Designing a nanobody against an NfeD-like domain

The target is an NfeD-like C-terminal domain-containing protein from Nakamurella, possibly just one domain of it. The site spans a short helix, several strands and their loops, and a proline-rich tail.

Target sequence: MTDSGAIGAVGTISIPTRGERGPGEVVLTLGGVRECYIADSDAPIERGQSVLVVDVAPHRHVTVVPWAGFPVPGAPVPQ

Starting nanobody: QVQLVESGGGLVQAGGSLRLSCGASGTVFRIVLMGWYRQASGKQRELVASILLERNTEYADSVKGRFTISRDNAKNTVYLQMNSLKPEDTAVYYCKADGYKKAKEYDYWGQGTQVTVSS

Computed backbone of the complex, before any changes:
């Protein structure tokens, strides 16, 4: 059973992900505790990049996407 | 099939308040980021407020201190409390939801609700 409390967390890649070639690692802070999670992604994500957790799986696995921050308030919406 | 339904718009006097609601139904993916956008006549649609689950929020400078976004994840519903309304807030307000199935992103827009603030 996965802990869905990690969904929506923003973290930093500590070991690069390799997309379909394999996972990397992400550091998350949950409840004030920094812990490493195994990070899966569709495309490779480099060390030091910010990511958003969008899914969780057992044994400390998470699915992440690149996180560029909140959308810019007041900016025009792309078509 | 996901549908976003906005409600709570209408006509209000300047200085008044409105509360917008947006419910998501039919989802087969996890909705992570929700937000409110607005489009005034003759202008481009712009972000007003966004919320990451029930956690972090972001606001346009023009609405900070007056608008509050909140979310009920159990109902996949997002709210926008609009206080101290000004004529400049007149616009069609749209709800947006960004969801994920694994790493694949899906985004959906509501059909909009009109907010008109009279002097």
């Amino acid at each position: 059973m996965t802990d869905s409390g990690a969904i929506g967390a923003v973290g930093t890649i500590s070991i690069p992900t390799r997309g379909e070639r394999g996972p990397g690692e992400v550091v998350l802070t949950l409840g004030g505790v920094r812990e490493c999670y195994i990070a899966d992604s569709d495309a490779p994500i480099e060390r030091g990049q910010s990511v958003l957790v969008v899914d969780v799986a057992p044994h400390r696995h998470v699915t992440v996407v690149p996180w560029a921050g909140f959308p810019v308030p007041g900016a025009p919406v792309p078509q | 099939q996901v549908q976003l339904v906005e409600s709570g718009g209408g006509l209000v006097q300047a200085g008044g308040s409105l509360r917008l609601s947006c419910g998501a139904s039919g989802t087969v993916f996890r909705i992570v980021l929700m937000g409110w956008y607005r489009q005034a006549s003759g202008k481009q649609r712009e972000l007003v407020a966004s919320i990451l689950l029930e956690r972090n929020t972001e606001y346009a400078d023009s609405v900070k201190g007056r608008f509050t976004i909140s979310r009920d994840n159990a109902k996949n519903t997002v709210y926008l409390q609009m206080n101290s309304l000004k004529p400049e807030d007149t616009a069609v307000y749209y709800c947006k939801a960004d969801g994920y199935k694994k790493a694949k992103e899906y985004d959906y827009w509501g059909q909009g609700t009109q907010v008109t603030v009279s002097s």

All structures and binding changes here are computed, and none is confirmed by experiment. Substitutions are in the nanobody, numbered sequentially, and target residues are marked as such. Each design is compared with the parent sequence, the best so far.

Problem: What verdict would you give Glu58 to Leu with Tyr100 to Leu?

Solution: Unfavourable; predicted binding goes down. Neither this design nor the starting one settles into a reliable pose, so contacts cannot explain it.

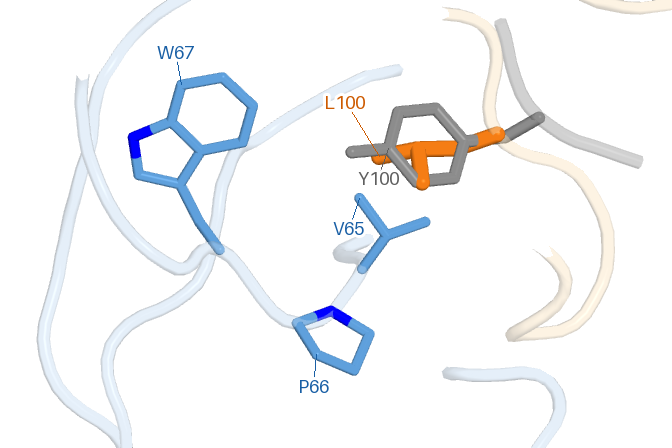
Tyr100 to Leu near target Val65, Pro66 and Trp67, with the old binder overlaid on the new pose, the old side chain gray, the new orange and the target blue. The close-ups each come from a single predicted structure, whose polar contacts are dashed; the text goes by what most predictions agree on, which may be fewer bonds.

Problem: True or false: Leu53 to Arg would favour binding.

Solution: True, as modelled. A credible pose appears, with this CDR2 arginine against target Ile7. Its long stem can cover a hydrophobic residue while its charged tip stays near water. Arg53 is kept.

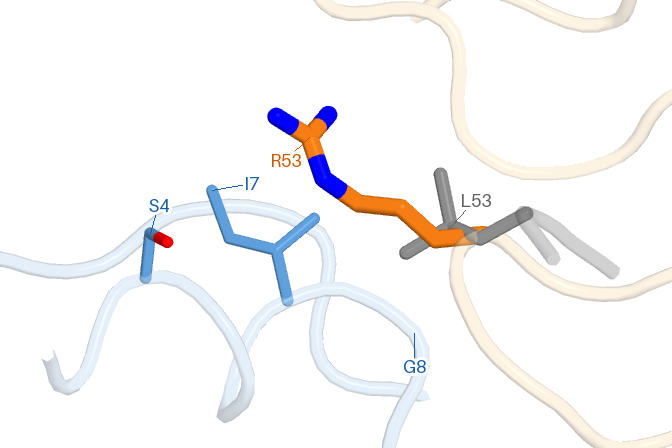
Leu53 to Arg beside target Ser4, Ile7 and Gly8.

Problem: Do Val32 to Phe, Leu52 to Trp, Arg53 to Trp and Lys102 to Met damage the interface?

Solution: Yes, predicted binding suffers badly, and the pose becomes uncertain. In the parent sequence, Val32 meets target Leu52 and Val54, while the binder's Leu52 meets target Leu52, Trp67 and Phe70. Larger rings may overcrowd this patch.

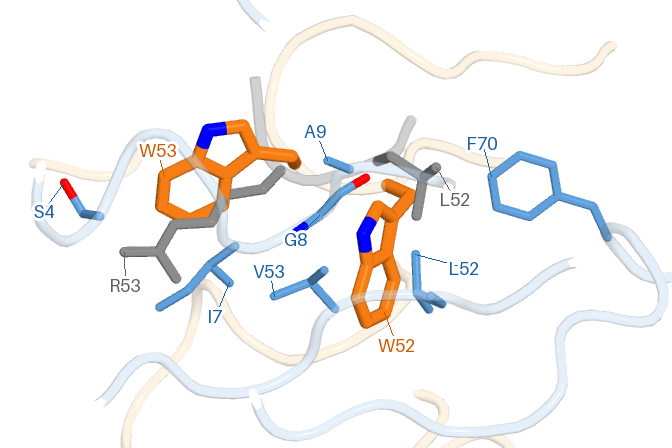
Leu52 to Trp and Arg53 to Trp near target Ile7, Leu52 and Phe70.

Problem: Does Glu58 to Asn with Lys102 to Gly lose or gain affinity?

Solution: It gains predicted affinity, and both are kept. Position 58 still rests on target Phe70, and 102 still grazes target Val54 and Thr63. Shedding charge near hydrophobic surface may help, but the contacts show no cause.

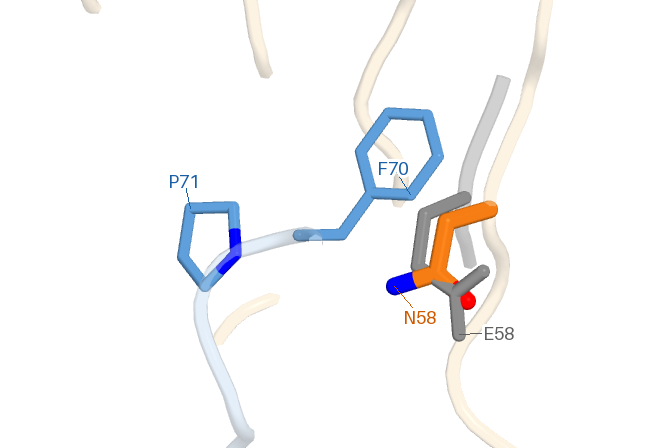
Glu58 to Asn beside target Phe70 and Pro71.

Problem: How would you judge Leu33 to Gly, Ser50 to Gly, Arg55 to Asn and Gly102 to Arg?

Solution: Neutral; computed binding is flat. Arg102 forms salt bridges with target Asp40 and Asp42, but the glycines give up packing on target Phe70, and position 55 loses its hydrogen bond to target Gly5. These may cancel. The parent sequence stays.

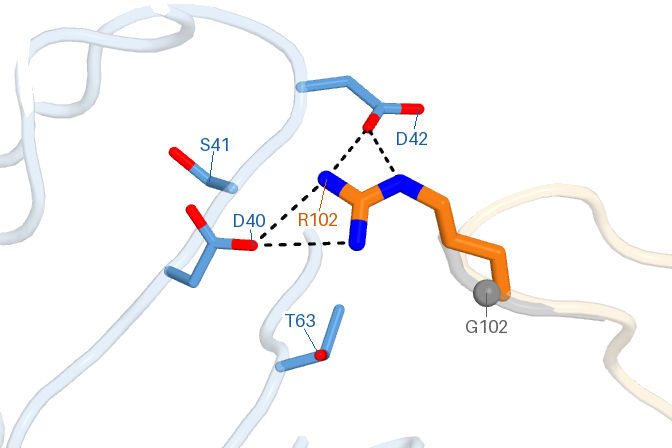
Gly102 to Arg near target Asp40, Asp42 and Thr63.

Problem: True or false: Leu33 to His, Arg55 to Asn, Asn56 to Trp and Ala103 to Leu would favour binding.

Solution: False; they are predicted to weaken it. His33 and Trp56 both lose target Phe70, and the bond to target Gly5 goes again. Leu103 adds contact with target Thr63, apparently too little to compensate.

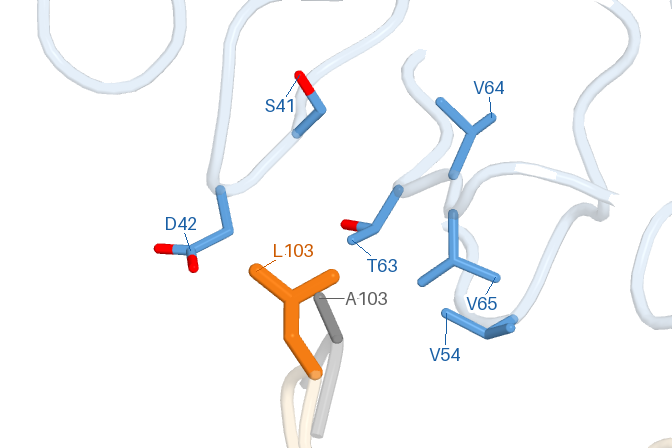
Ala103 to Leu near target Asp42, Thr63 and Val65.

Problem: Do Glu54 to Ala, Asn56 to Asp, Lys101 to Arg and Ala103 to Thr harm the interface?

Solution: No, modelled binding benefits, and all four carry forward. In CDR3, Thr103 adds a hydrogen bond to target Asp42 and packing on target Val65, a plausible fit for its hydroxyl and methyl groups. Ala54 reaches target Ala9, where glutamate had no stable contact. The credit cannot be divided.

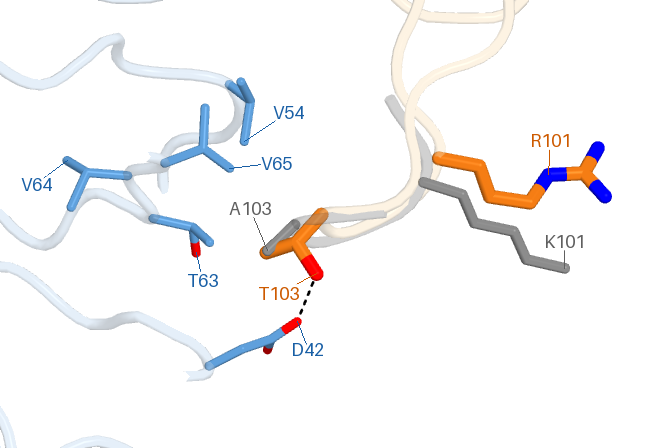
Ala103 to Thr and Lys101 to Arg, with target Asp42, Thr63 and Val65.

Problem: Is affinity lost or gained with Arg53 to Leu, Asn58 to Gly, Gly102 to Ala and Thr103 to Ile?

Solution: Predicted affinity falls sharply. Leu53 and Ile103 keep their packing but cannot hydrogen-bond to the target's Ser4 backbone and Asp42, as arginine and threonine did. Gly58 only brushes target Phe70, and Arg30 loses a salt bridge to target Asp55. Packing alone seems insufficient.

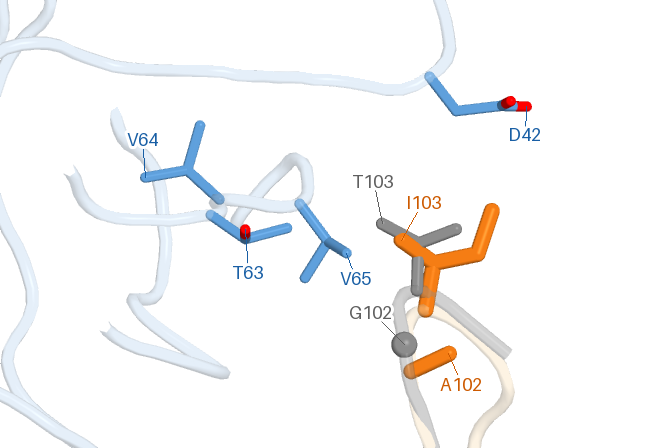
Thr103 to Ile and Gly102 to Ala near target Asp42 and Val65.

Problem: What is your verdict on Leu52 to Ile with Tyr100 to Ile?

Solution: Strongly unfavourable in the prediction, with no dependable pose left. The binder's Leu52 lay against target Trp67 and Phe70, and Tyr100 covered target Leu52, Val54 and Val65. Isoleucine is hydrophobic too, so shape probably matters at one or both positions.

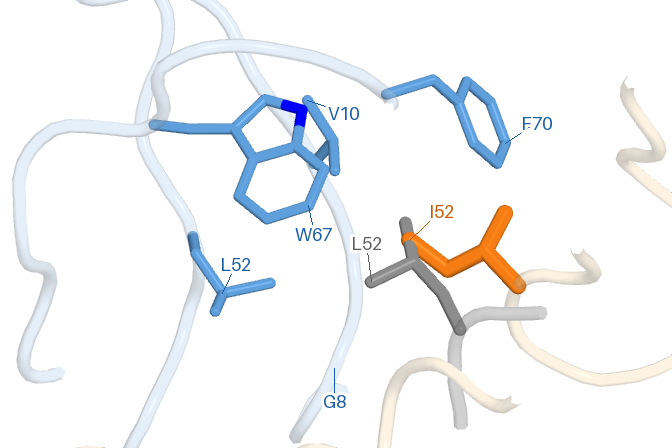
Leu52 to Ile among target Leu52, Trp67 and Phe70.

Problem: True or false: Ser50 to Gly, Arg53 to Tyr, Gly102 to Leu and Thr103 to Pro would improve binding.

Solution: False; computed binding drops steeply. Tyr53 stays on target Ile7 without bonding to target Ser4, Pro103 leaves target Asp42 and Val65, and Arg30's salt bridge breaks. The recurring losses suggest that some of these polar links matter.

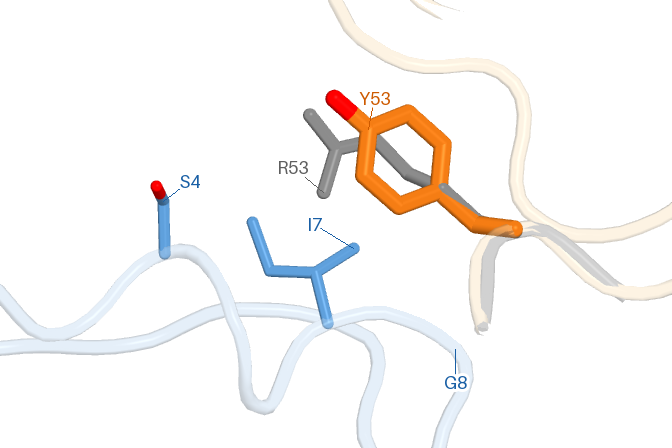
Arg53 to Tyr beside target Ser4, Ile7 and Gly8.

Problem: Does Val28 to Thr with Asn58 to Ala damage the interface?

Solution: No, predicted binding holds, and the parent sequence stays. Position 28 has no lasting contact either way, and alanine still reaches target Phe70.

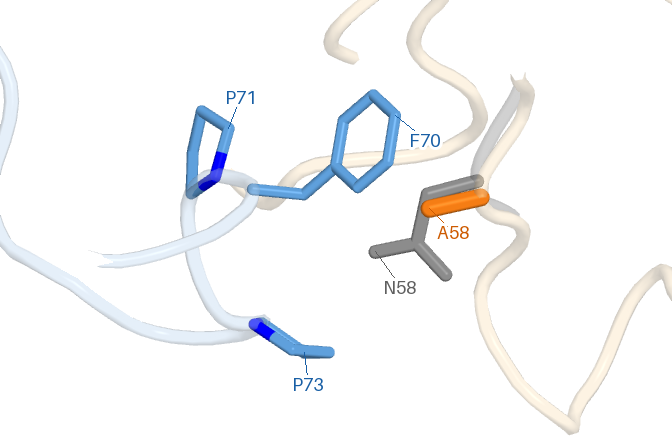
Asn58 to Ala near target Phe70, Pro71 and Pro73.

Problem: Does Asn58 to Phe lose or gain affinity?

Solution: Neither, in the model, so it is not kept. The ring sits on target Phe70 as asparagine did, while Ser50 gains packing there and Asp56 loses it. Extra bulk seems to buy nothing.

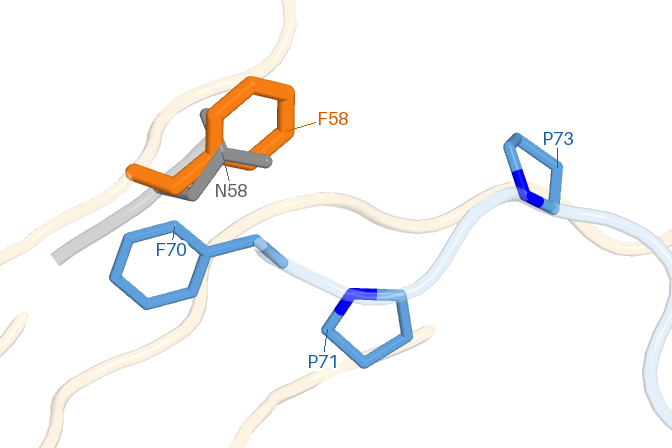
Asn58 to Phe near target Phe70, Pro71 and Pro73.

Problem: How would you rate Arg55 to Gly with Glu105 to Lys?

Solution: Favourable; predicted binding rises, and both are kept. Neither position holds a steady contact in the parent sequence or this design. However, Ala54 gains target Gly8 and the binder's Leu52 regains target Leu52, so glycine may let CDR2 settle closer.

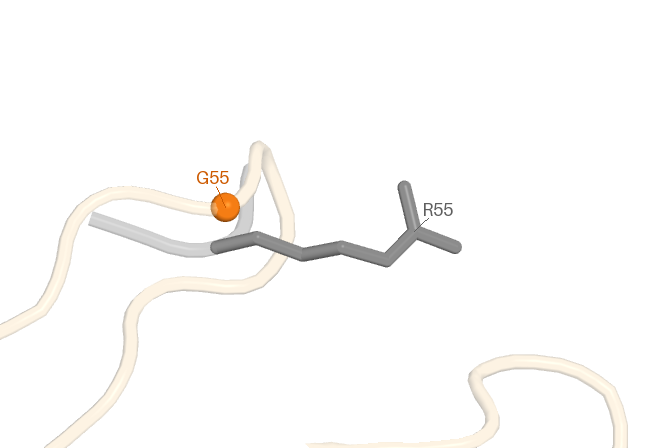
Arg55 to Gly, with no target residue close enough to draw.

Problem: True or false: Arg30 to Asp with Leu33 to Ile would favour binding.

Solution: False; modelled binding is about level, and the parent sequence stays. In CDR1, Asp30 keeps target Ile7 but loses the salt bridge to target Asp55 and a hydrogen bond to target Val54. Ile33 shifts from target Phe70 and Pro71 to target Leu52 and Trp67.

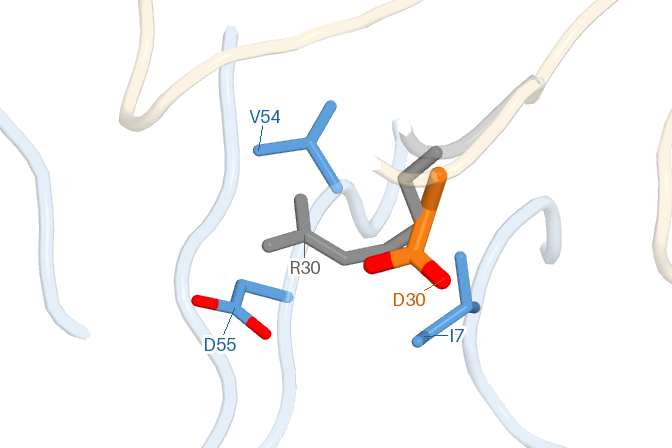
Arg30 to Asp near target Ile7, Val54 and Asp55.

Problem: Does Val28 to Thr with Arg30 to Asp hurt the interface?

Solution: No, binding is expected to hold, and again nothing is kept. Thr28 has no stable contact to make up for Arg30's lost bonds, so that salt bridge looks dispensable.

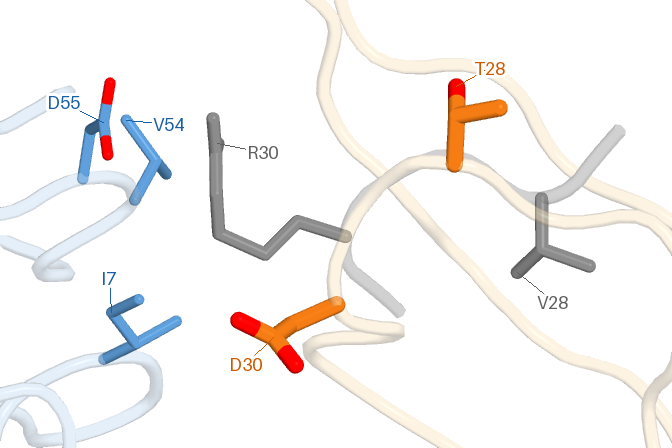
Arg30 to Asp and Val28 to Thr, with target Ile7, Val54 and Asp55.

Problem: Do Arg30 to Asp, Leu33 to Ile, Asn58 to Val and Gly99 to Leu lose or gain affinity?

Solution: They gain predicted affinity and are kept. Val58 stays on target Phe70 and trades a hydrogen bond to target Pro71 for packing on target Pro73. Arg53 adds a bond to the target's Ile7 backbone, while Leu99 makes no firm contact. The first two substitutions were neutral as a pair, which points to Val58, Leu99 or the combination.

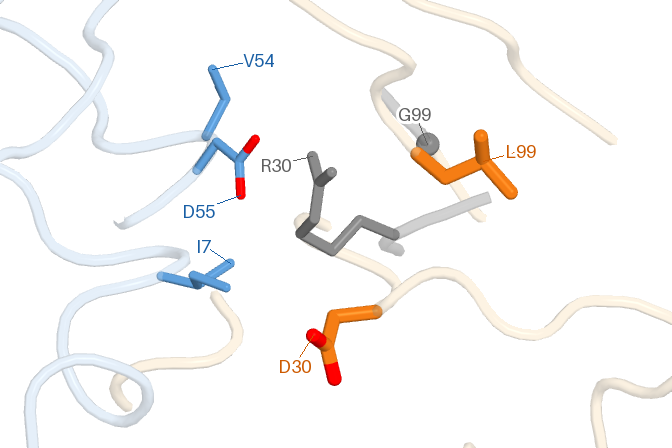
Arg30 to Asp and Gly99 to Leu, with target Ile7, Val54 and Asp55.

That last design is the best overall, with a confidently modelled interface and far better predicted binding than the start.

Final nanobody: QVQLVESGGGLVQAGGSLRLSCGASGTVFDIVIMGWYRQASGKQRELVASILRAGDTVYADSVKGRFTISRDNAKNTVYLQMNSLKPEDTAVYYCKADLYRGTKKYDYWGQGTQVTVSS

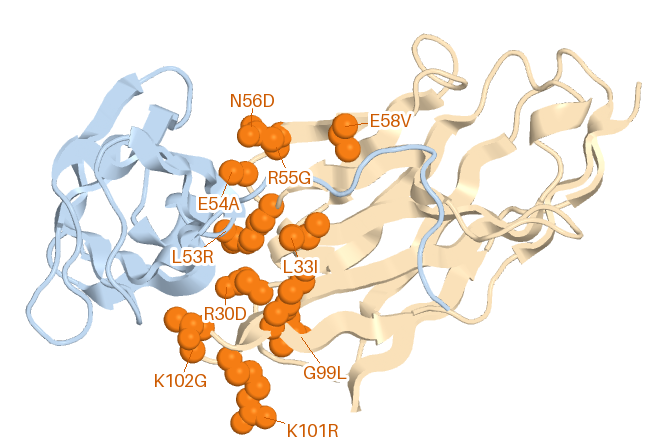
The final complex, with the target pale blue, the binder pale orange and side chains that differ from the start as orange spheres.

The predictions favour a snug hydrophobic centre, with the binder's Val32, Ile33, Leu52 and Tyr100 covering target Leu52, Val54, Val65, Trp67 and Phe70. Around it, they favour side chains that both pack and hydrogen-bond: Arg53 at target Ser4 and Ile7, and Thr103 at target Asp42 and Val65. Small residues suit 54 and 55, and valine suits the tolerant position 58 beside target Phe70 and Pro73. Framework residues 44 to 47 hold the target's tail, partly through backbone hydrogen bonds, though no substitution tests them.

The predictions disfavour designs that replace Leu52, Tyr100, Arg53 or Thr103, even with similar shapes, although those losses all come from grouped substitutions. Neither extra bulk at 58 nor added salt bridges bring a clear predicted gain.